Mutating an antibody Fv against a CPCC family cysteine-rich protein

The target, from an unclassified Phenylobacterium, had this sequence: MTAETERTPSWPCACCGCATLKFSPWEDGHEGCPVCCWTDDQVQSRDPNFPGGANDVSLSEARENYRKLGVSDPQWIAYARPPRPDETPV

The starting antibody Fv had these chains: VH: EVQLQQSGPGLVKPSQTLSLTCAISGDSIIGDFIFWNWIRQSPSRGLEWLGRTRYDGEVTNDYAVSVKSRITINPDTSKNQFSLQLNSVTPEDTAVYYCARKARIFSNKKSRFGMDVWGQGTMVTVSS VL: QAVVTQPASVSGSPGQSITISCTGTSSDVRYFGSVSWYQQHPGKAPKLIIYENSERASGISYRFSGSKSGNTASLTISGLQAEDEANYYCSSDASGTSFGGGTKVTVL

The site centred on Tyr79, in a short helix, and nearby Trp76, both contacted by the third heavy-chain loop. The first heavy-chain loop lay against Gly32 to Pro34, while acidic residues in the second paired with Arg81 and Arg84. Antibody residues are prefixed H: or L:, target residues have no prefix, and numbering is sequential along each chain. All structures and binding changes here were computational predictions, not observations.

The first trial combined H:D56E and H:R104E. H:Asp56 formed salt bridges with Arg81 and Arg84, and H:Arg104 only grazed Gly32 and Thr39. The pair scored below the parent sequence, meaning the best design so far, and was dropped. No reliable complex emerged, so neither the longer acid nor the charge reversal could be singled out.

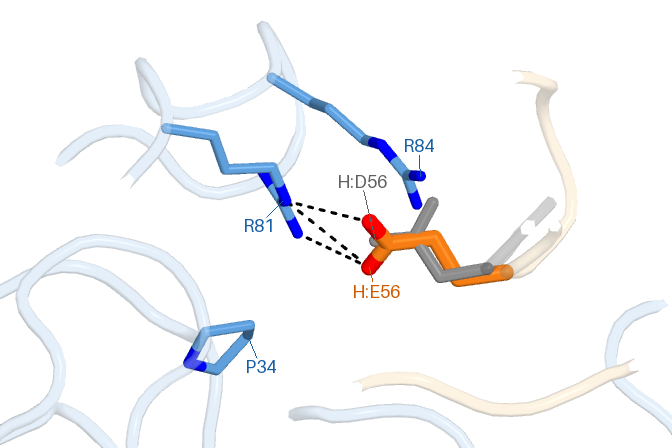
H:D56E near Pro34, Arg81 and Arg84, with the old side chain gray, the new one orange and target residues blue. In every panel, a dashed line is a polar contact in that particular model; a bond that most other predictions lack is treated as absent in the text.

L:R30W replaced an arginine that had no consistent target contact. It scored level with the parent sequence and was not kept. The tryptophan packed against Leu69, Pro74 and Ile77, but covering this hydrophobic patch brought no predicted gain.

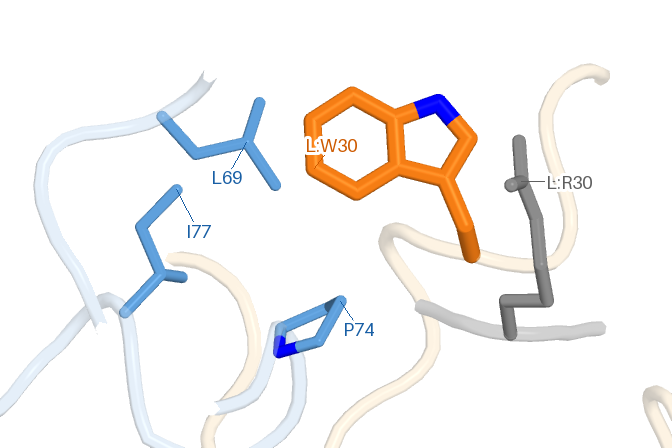
L:R30W beside Leu69, Pro74 and Ile77.

H:F113D put an acid in place of a ring packed against Trp76 and Tyr79. This scored above the parent sequence and replaced it. The aspartate touched both residues and hydrogen-bonded to Tyr79. The antibody also shifted: H:Arg104 gained packing on both rings and H:Phe33 on Tyr79, while H:Lys102 lost Tyr79 and H:Arg52 lost its bond to Ala78. The benefit may have come from the new bond or the wider rearrangement.

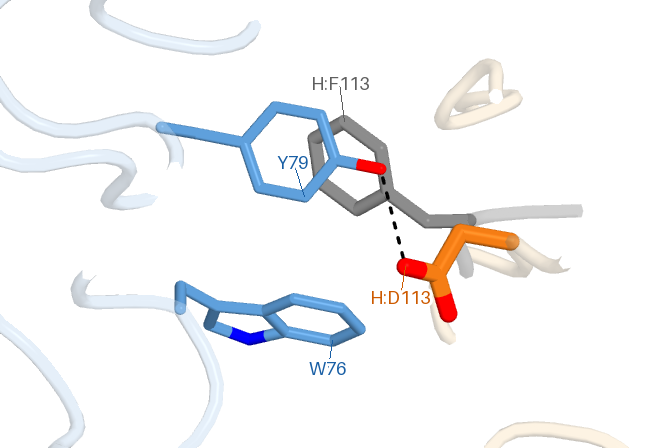
H:F113D with Trp76 and Tyr79.

Next came H:R52Y, at an arginine now only brushing Ala78. The variant scored far below the parent sequence and was discarded. It gave no dependable pose, and so slight an original contact did not explain the drop.

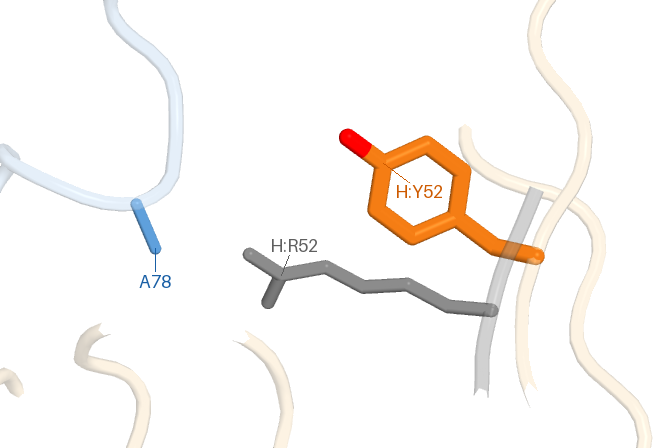
H:R52Y next to Ala78.

H:D56Y removed the carboxylate paired with Arg81 and Arg84. The result was essentially a tie, and the aspartate stayed. The tyrosine packed on Arg84 and made a backbone hydrogen bond with it, while H:Asp32 picked up a salt bridge to Arg81, which perhaps compensated.

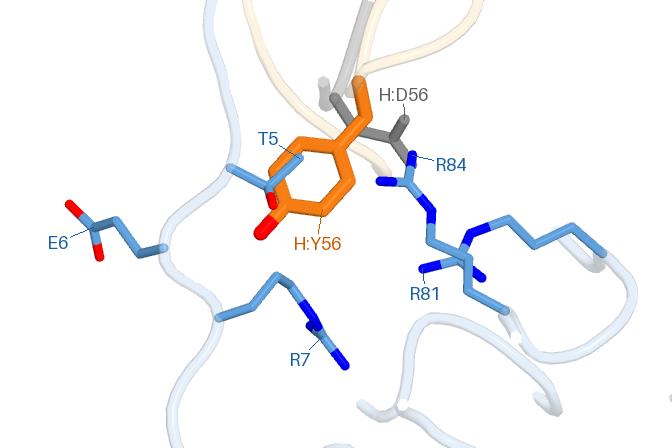
H:D56Y with Arg81, Arg84 and the segment Thr5 to Arg7.

H:R104Q and H:N108Y were tested together. H:Arg104 bonded to the Cys37 backbone and lay against Trp76 and Tyr79, and H:Asn108 rested on His30. Scoring far below the parent sequence, the pair was rejected. No trustworthy pose was found; either losing the arginine's reach or crowding His30 could have been responsible.

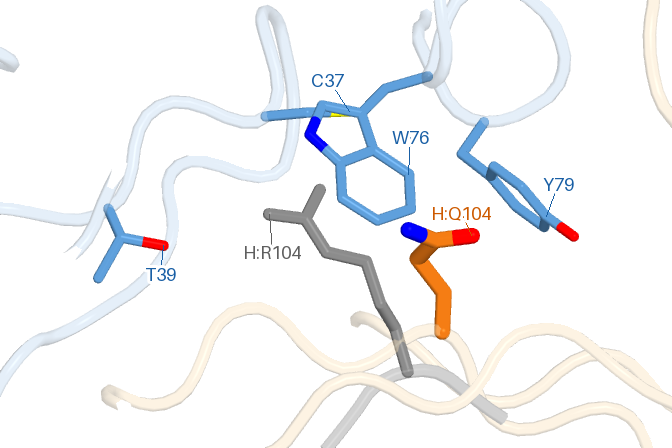
H:R104Q among Cys37, Thr39, Trp76 and Tyr79.

The next trial paired H:D113F, reverting the aspartate that touched Trp76 and bonded to Tyr79, with H:G114V, at a glycine with no steady target contact. It scored above the parent sequence, and both were carried forward. The phenylalanine packed on both rings, H:Lys102 regained Tyr79, and H:Arg52 bonded to Ala78 again. Only H:Val114 now distinguished the design from the start, so the net gain traced to a residue that made no steady contact itself. It may have stiffened the loop, since valine allows fewer backbone conformations than glycine.

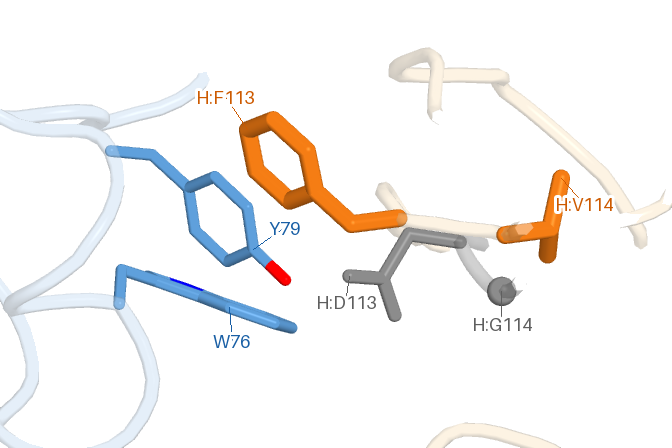
H:D113F and H:G114V with Trp76 and Tyr79.

H:F33L trimmed the side chain lying on Gly32, Cys33 and Pro34. It scored far above the parent sequence and was adopted. The leucine kept Gly32 and Pro34, and the only addition elsewhere brought H:Asp32 near the like-charged Glu31. The contacts did not account for so large a gain, although a smaller aliphatic group may have fitted this loop more comfortably than a rigid ring.

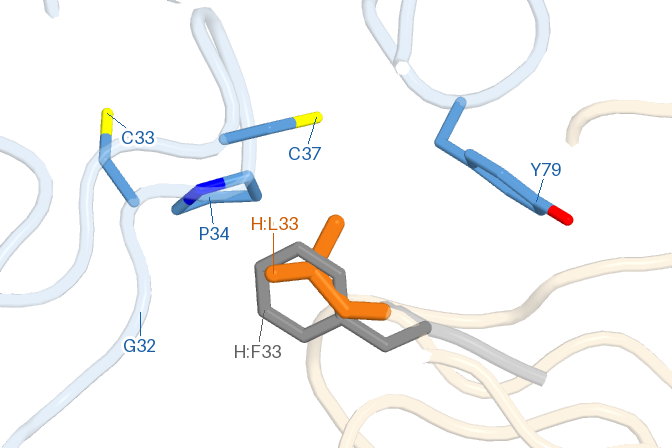
H:F33L with Gly32, Cys33, Pro34, Cys37 and Tyr79.

H:F106I exchanged a ring that packed on His30 and Ala54. It scored about the same as the parent sequence, which was retained. Isoleucine held His30 but not Ala54, suggesting that aromaticity was dispensable here.

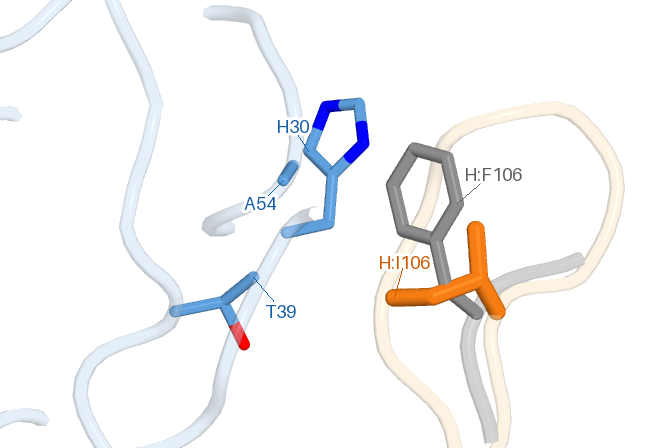
H:F106I near His30, Thr39 and Ala54.

H:R54W was then combined with H:F106S. H:Arg54 bonded to the Tyr79 backbone and packed on Arg81 despite their shared charge, while H:Phe106 covered His30 and Ala54. The combination scored far below the parent sequence and was set aside. It yielded no credible pose. A polar anchor and a hydrophobic contact had been changed at once, leaving the cause unresolved.

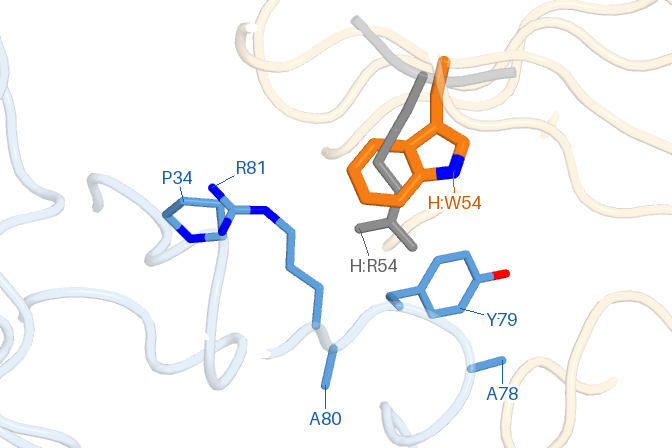
H:R54W with Pro34 and Ala78 to Arg81.

H:S111I came with L:D93E. H:Ser111 packed on and hydrogen-bonded to Thr39 and shared a backbone bond with Ala54; L:Asp93 packed on and bonded to Tyr79. This scored below the parent sequence, and neither was kept. Isoleucine still touched Thr39 but lost both bonds, and the glutamate only skimmed Gln75 and Tyr79. The lost hydrogen bonds were a plausible cost.

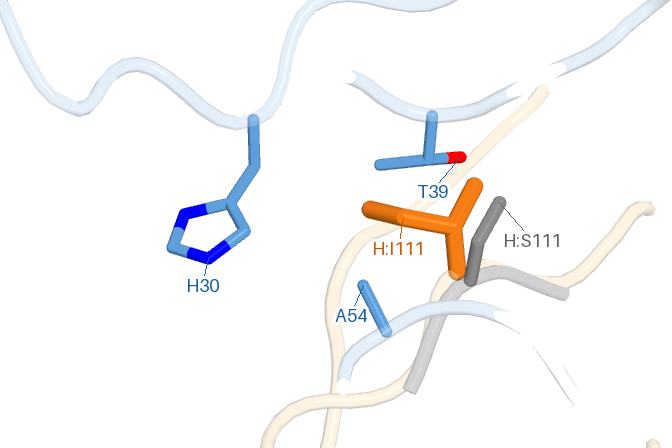
H:S111I near His30, Thr39 and Ala54.

H:I30A and L:A94Q altered residues that lightly touched Thr5, and Ile77 and Ala78, respectively. The design scored on a par with the parent sequence and was not pursued. The alanine had no steady contact and the glutamine remained marginal, as expected of positions at the rim.

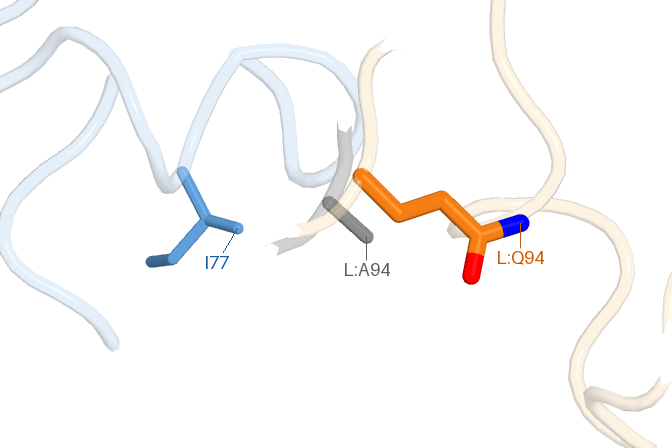
L:A94Q beside Ile77.

L:D93E was then tried alone, lengthening the acid that packed on and bonded to Tyr79. Its score matched the parent sequence closely, so the aspartate remained. The glutamate was left with a backbone hydrogen bond to Tyr79. Its tolerance here pointed to H:S111I as the likelier liability in the earlier pair.

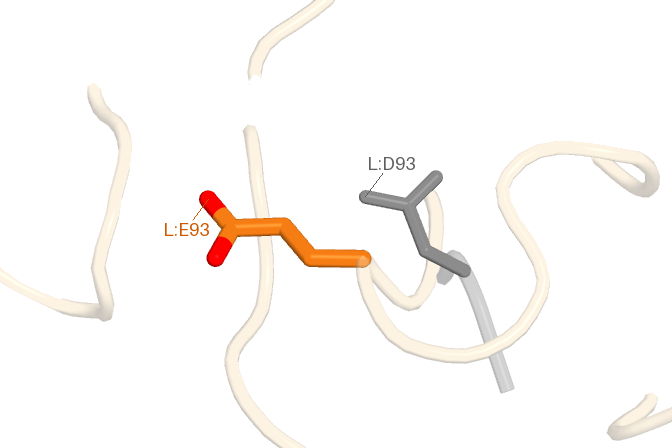
L:D93E, with the old binder laid onto the new pose and no target residue close enough to draw.

L:R30S shortened an arginine that by now rested on Pro74. It scored neither above nor below the parent sequence and was left out. Serine had no stable contact. With arginine, tryptophan and serine each tolerated, this side chain seemed to matter little.

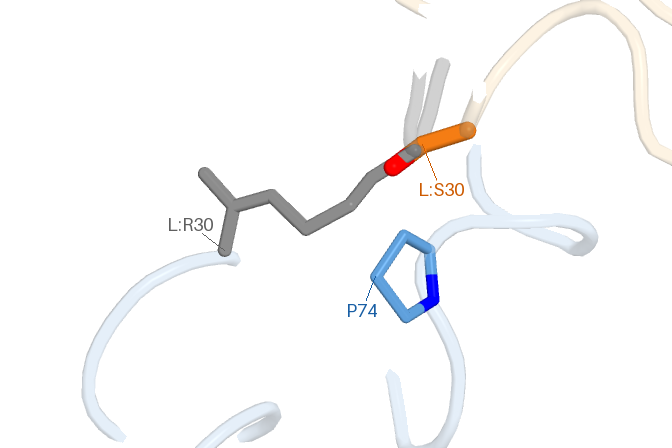
L:R30S near Pro74.

H:R52Y returned, this time with L:D93P. The arginine bonded to the Ala78 backbone, and the aspartate packed on and bonded to Tyr79. Together they scored above the parent sequence and both were incorporated. The tyrosine merely grazed Ala78, while the proline packed on Tyr79. H:Phe113 reached Cys37, and L:Arg30 and L:Ser34 made backbone hydrogen bonds with Gln75. Proline may have reshaped its loop and settled the light chain, but it was never tested alone. Given its earlier result, H:Tyr52 appeared to depend on its surroundings.

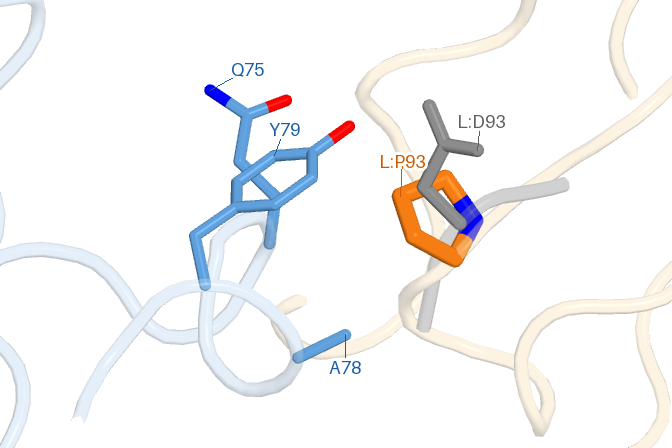
L:D93P with Gln75, Ala78 and Tyr79.

H:F35V and L:Y31Q replaced two aromatics, the first packed on Tyr79 and the second on Leu69, Pro74 and Ile77. The variant scored far below the parent sequence and was abandoned. Valine still touched Tyr79, but glutamine left the hydrophobic patch, and H:Arg54 lost Pro34 and its packing on Arg81. Reduced nonpolar burial was a likely cause, though the two mutations were not separated.

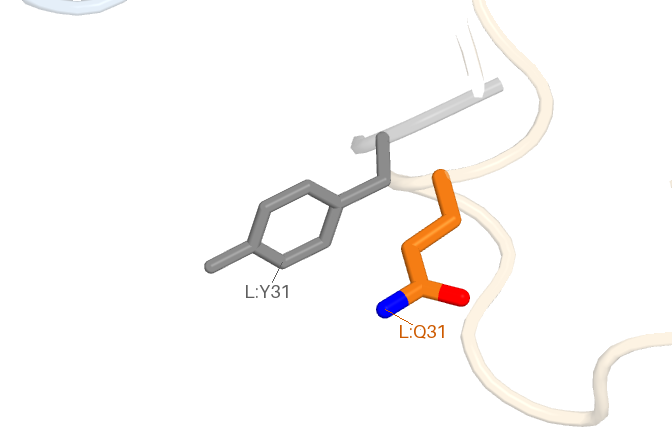
L:Y31Q, with the old binder laid onto the new pose and no target residue near enough to show.

H:R54W was next tested by itself, at an arginine now bonded to the backbones of Pro34 and Tyr79 and packed on Arg81. It scored far below the parent sequence, so the arginine stayed. Tryptophan packed on Pro34 and Arg81 but made neither bond, and H:Asp32 and H:Leu33 lost contacts with Pro34 and Cys33. A guanidinium able to reach both backbone sites apparently outweighed the repulsion from Arg81.

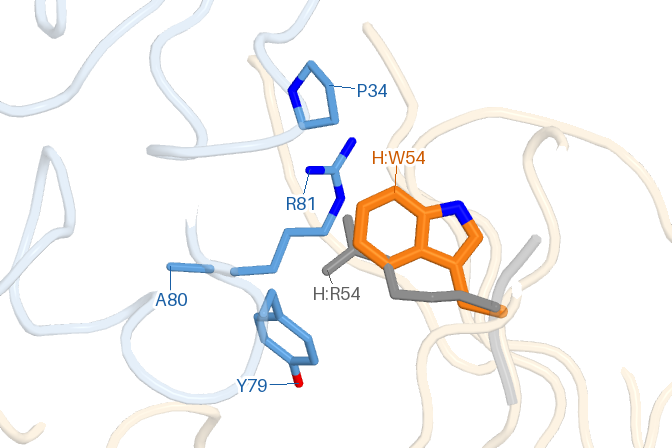
H:R54W with Pro34, Tyr79, Ala80 and Arg81.

H:D56Y was paired with L:G33Y. The aspartate bridged Arg81 and Arg84 and had a backbone bond with the latter, while the glycine just brushed Gln75. These scored far below the parent sequence and were not retained. H:Tyr56 kept only the backbone bond, L:Tyr33 packed on Gln75, and H:Arg54 lost its bond to Pro34. Since H:D56Y had been neutral earlier, the added light-chain bulk was suspect, although the parent sequence had changed in between.

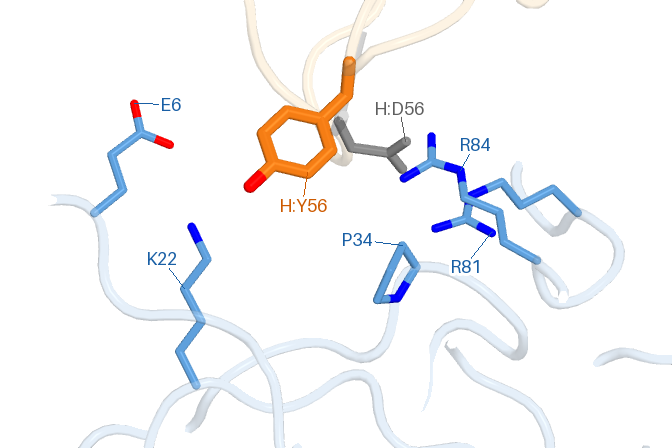
H:D56Y with Glu6, Lys22, Pro34, Arg81 and Arg84.

The best design carried H:F33L, H:R52Y, H:G114V and L:D93P. It scored far above the start and had a confidently predicted interface.

Its sequence was: VH: EVQLQQSGPGLVKPSQTLSLTCAISGDSIIGDLIFWNWIRQSPSRGLEWLGYTRYDGEVTNDYAVSVKSRITINPDTSKNQFSLQLNSVTPEDTAVYYCARKARIFSNKKSRFVMDVWGQGTMVTVSS VL: QAVVTQPASVSGSPGQSITISCTGTSSDVRYFGSVSWYQQHPGKAPKLIIYENSERASGISYRFSGSKSGNTASLTISGLQAEDEANYYCSSPASGTSFGGGTKVTVL

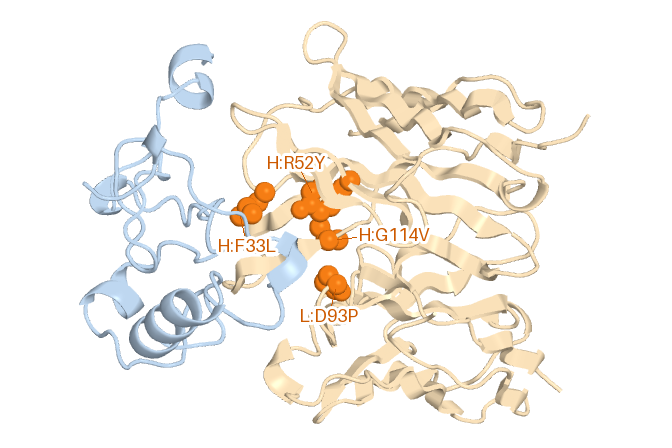
The final complex, with the target pale blue, the binder pale orange and side chains differing from the start as orange spheres.

The predictions favored enclosing Tyr79 with H:Phe35, H:Lys102, H:Phe113 and L:Pro93, with valine rather than glycine at H:114. They preferred leucine to phenylalanine at H:33, against Gly32 to Pro34. Polar anchors also counted: arginine at H:54 for the Pro34 and Tyr79 backbones, and probably serine at H:111 for Thr39. The best model kept H:Asp56 against Arg81 and Arg84, H:Arg104 near His30 and Thr39, H:Lys110 against the target's Asp56, and L:Tyr31 on Leu69, Pro74 and Ile77, though none was shown individually to be essential. Isoleucine served as well as phenylalanine at H:106, and L:30 was permissive. The predictions argued against tryptophan at H:54, shrinking H:Phe35 and L:Tyr31 together, placing tyrosines at both H:56 and L:33, and assuming that H:Tyr52 would suit a different background.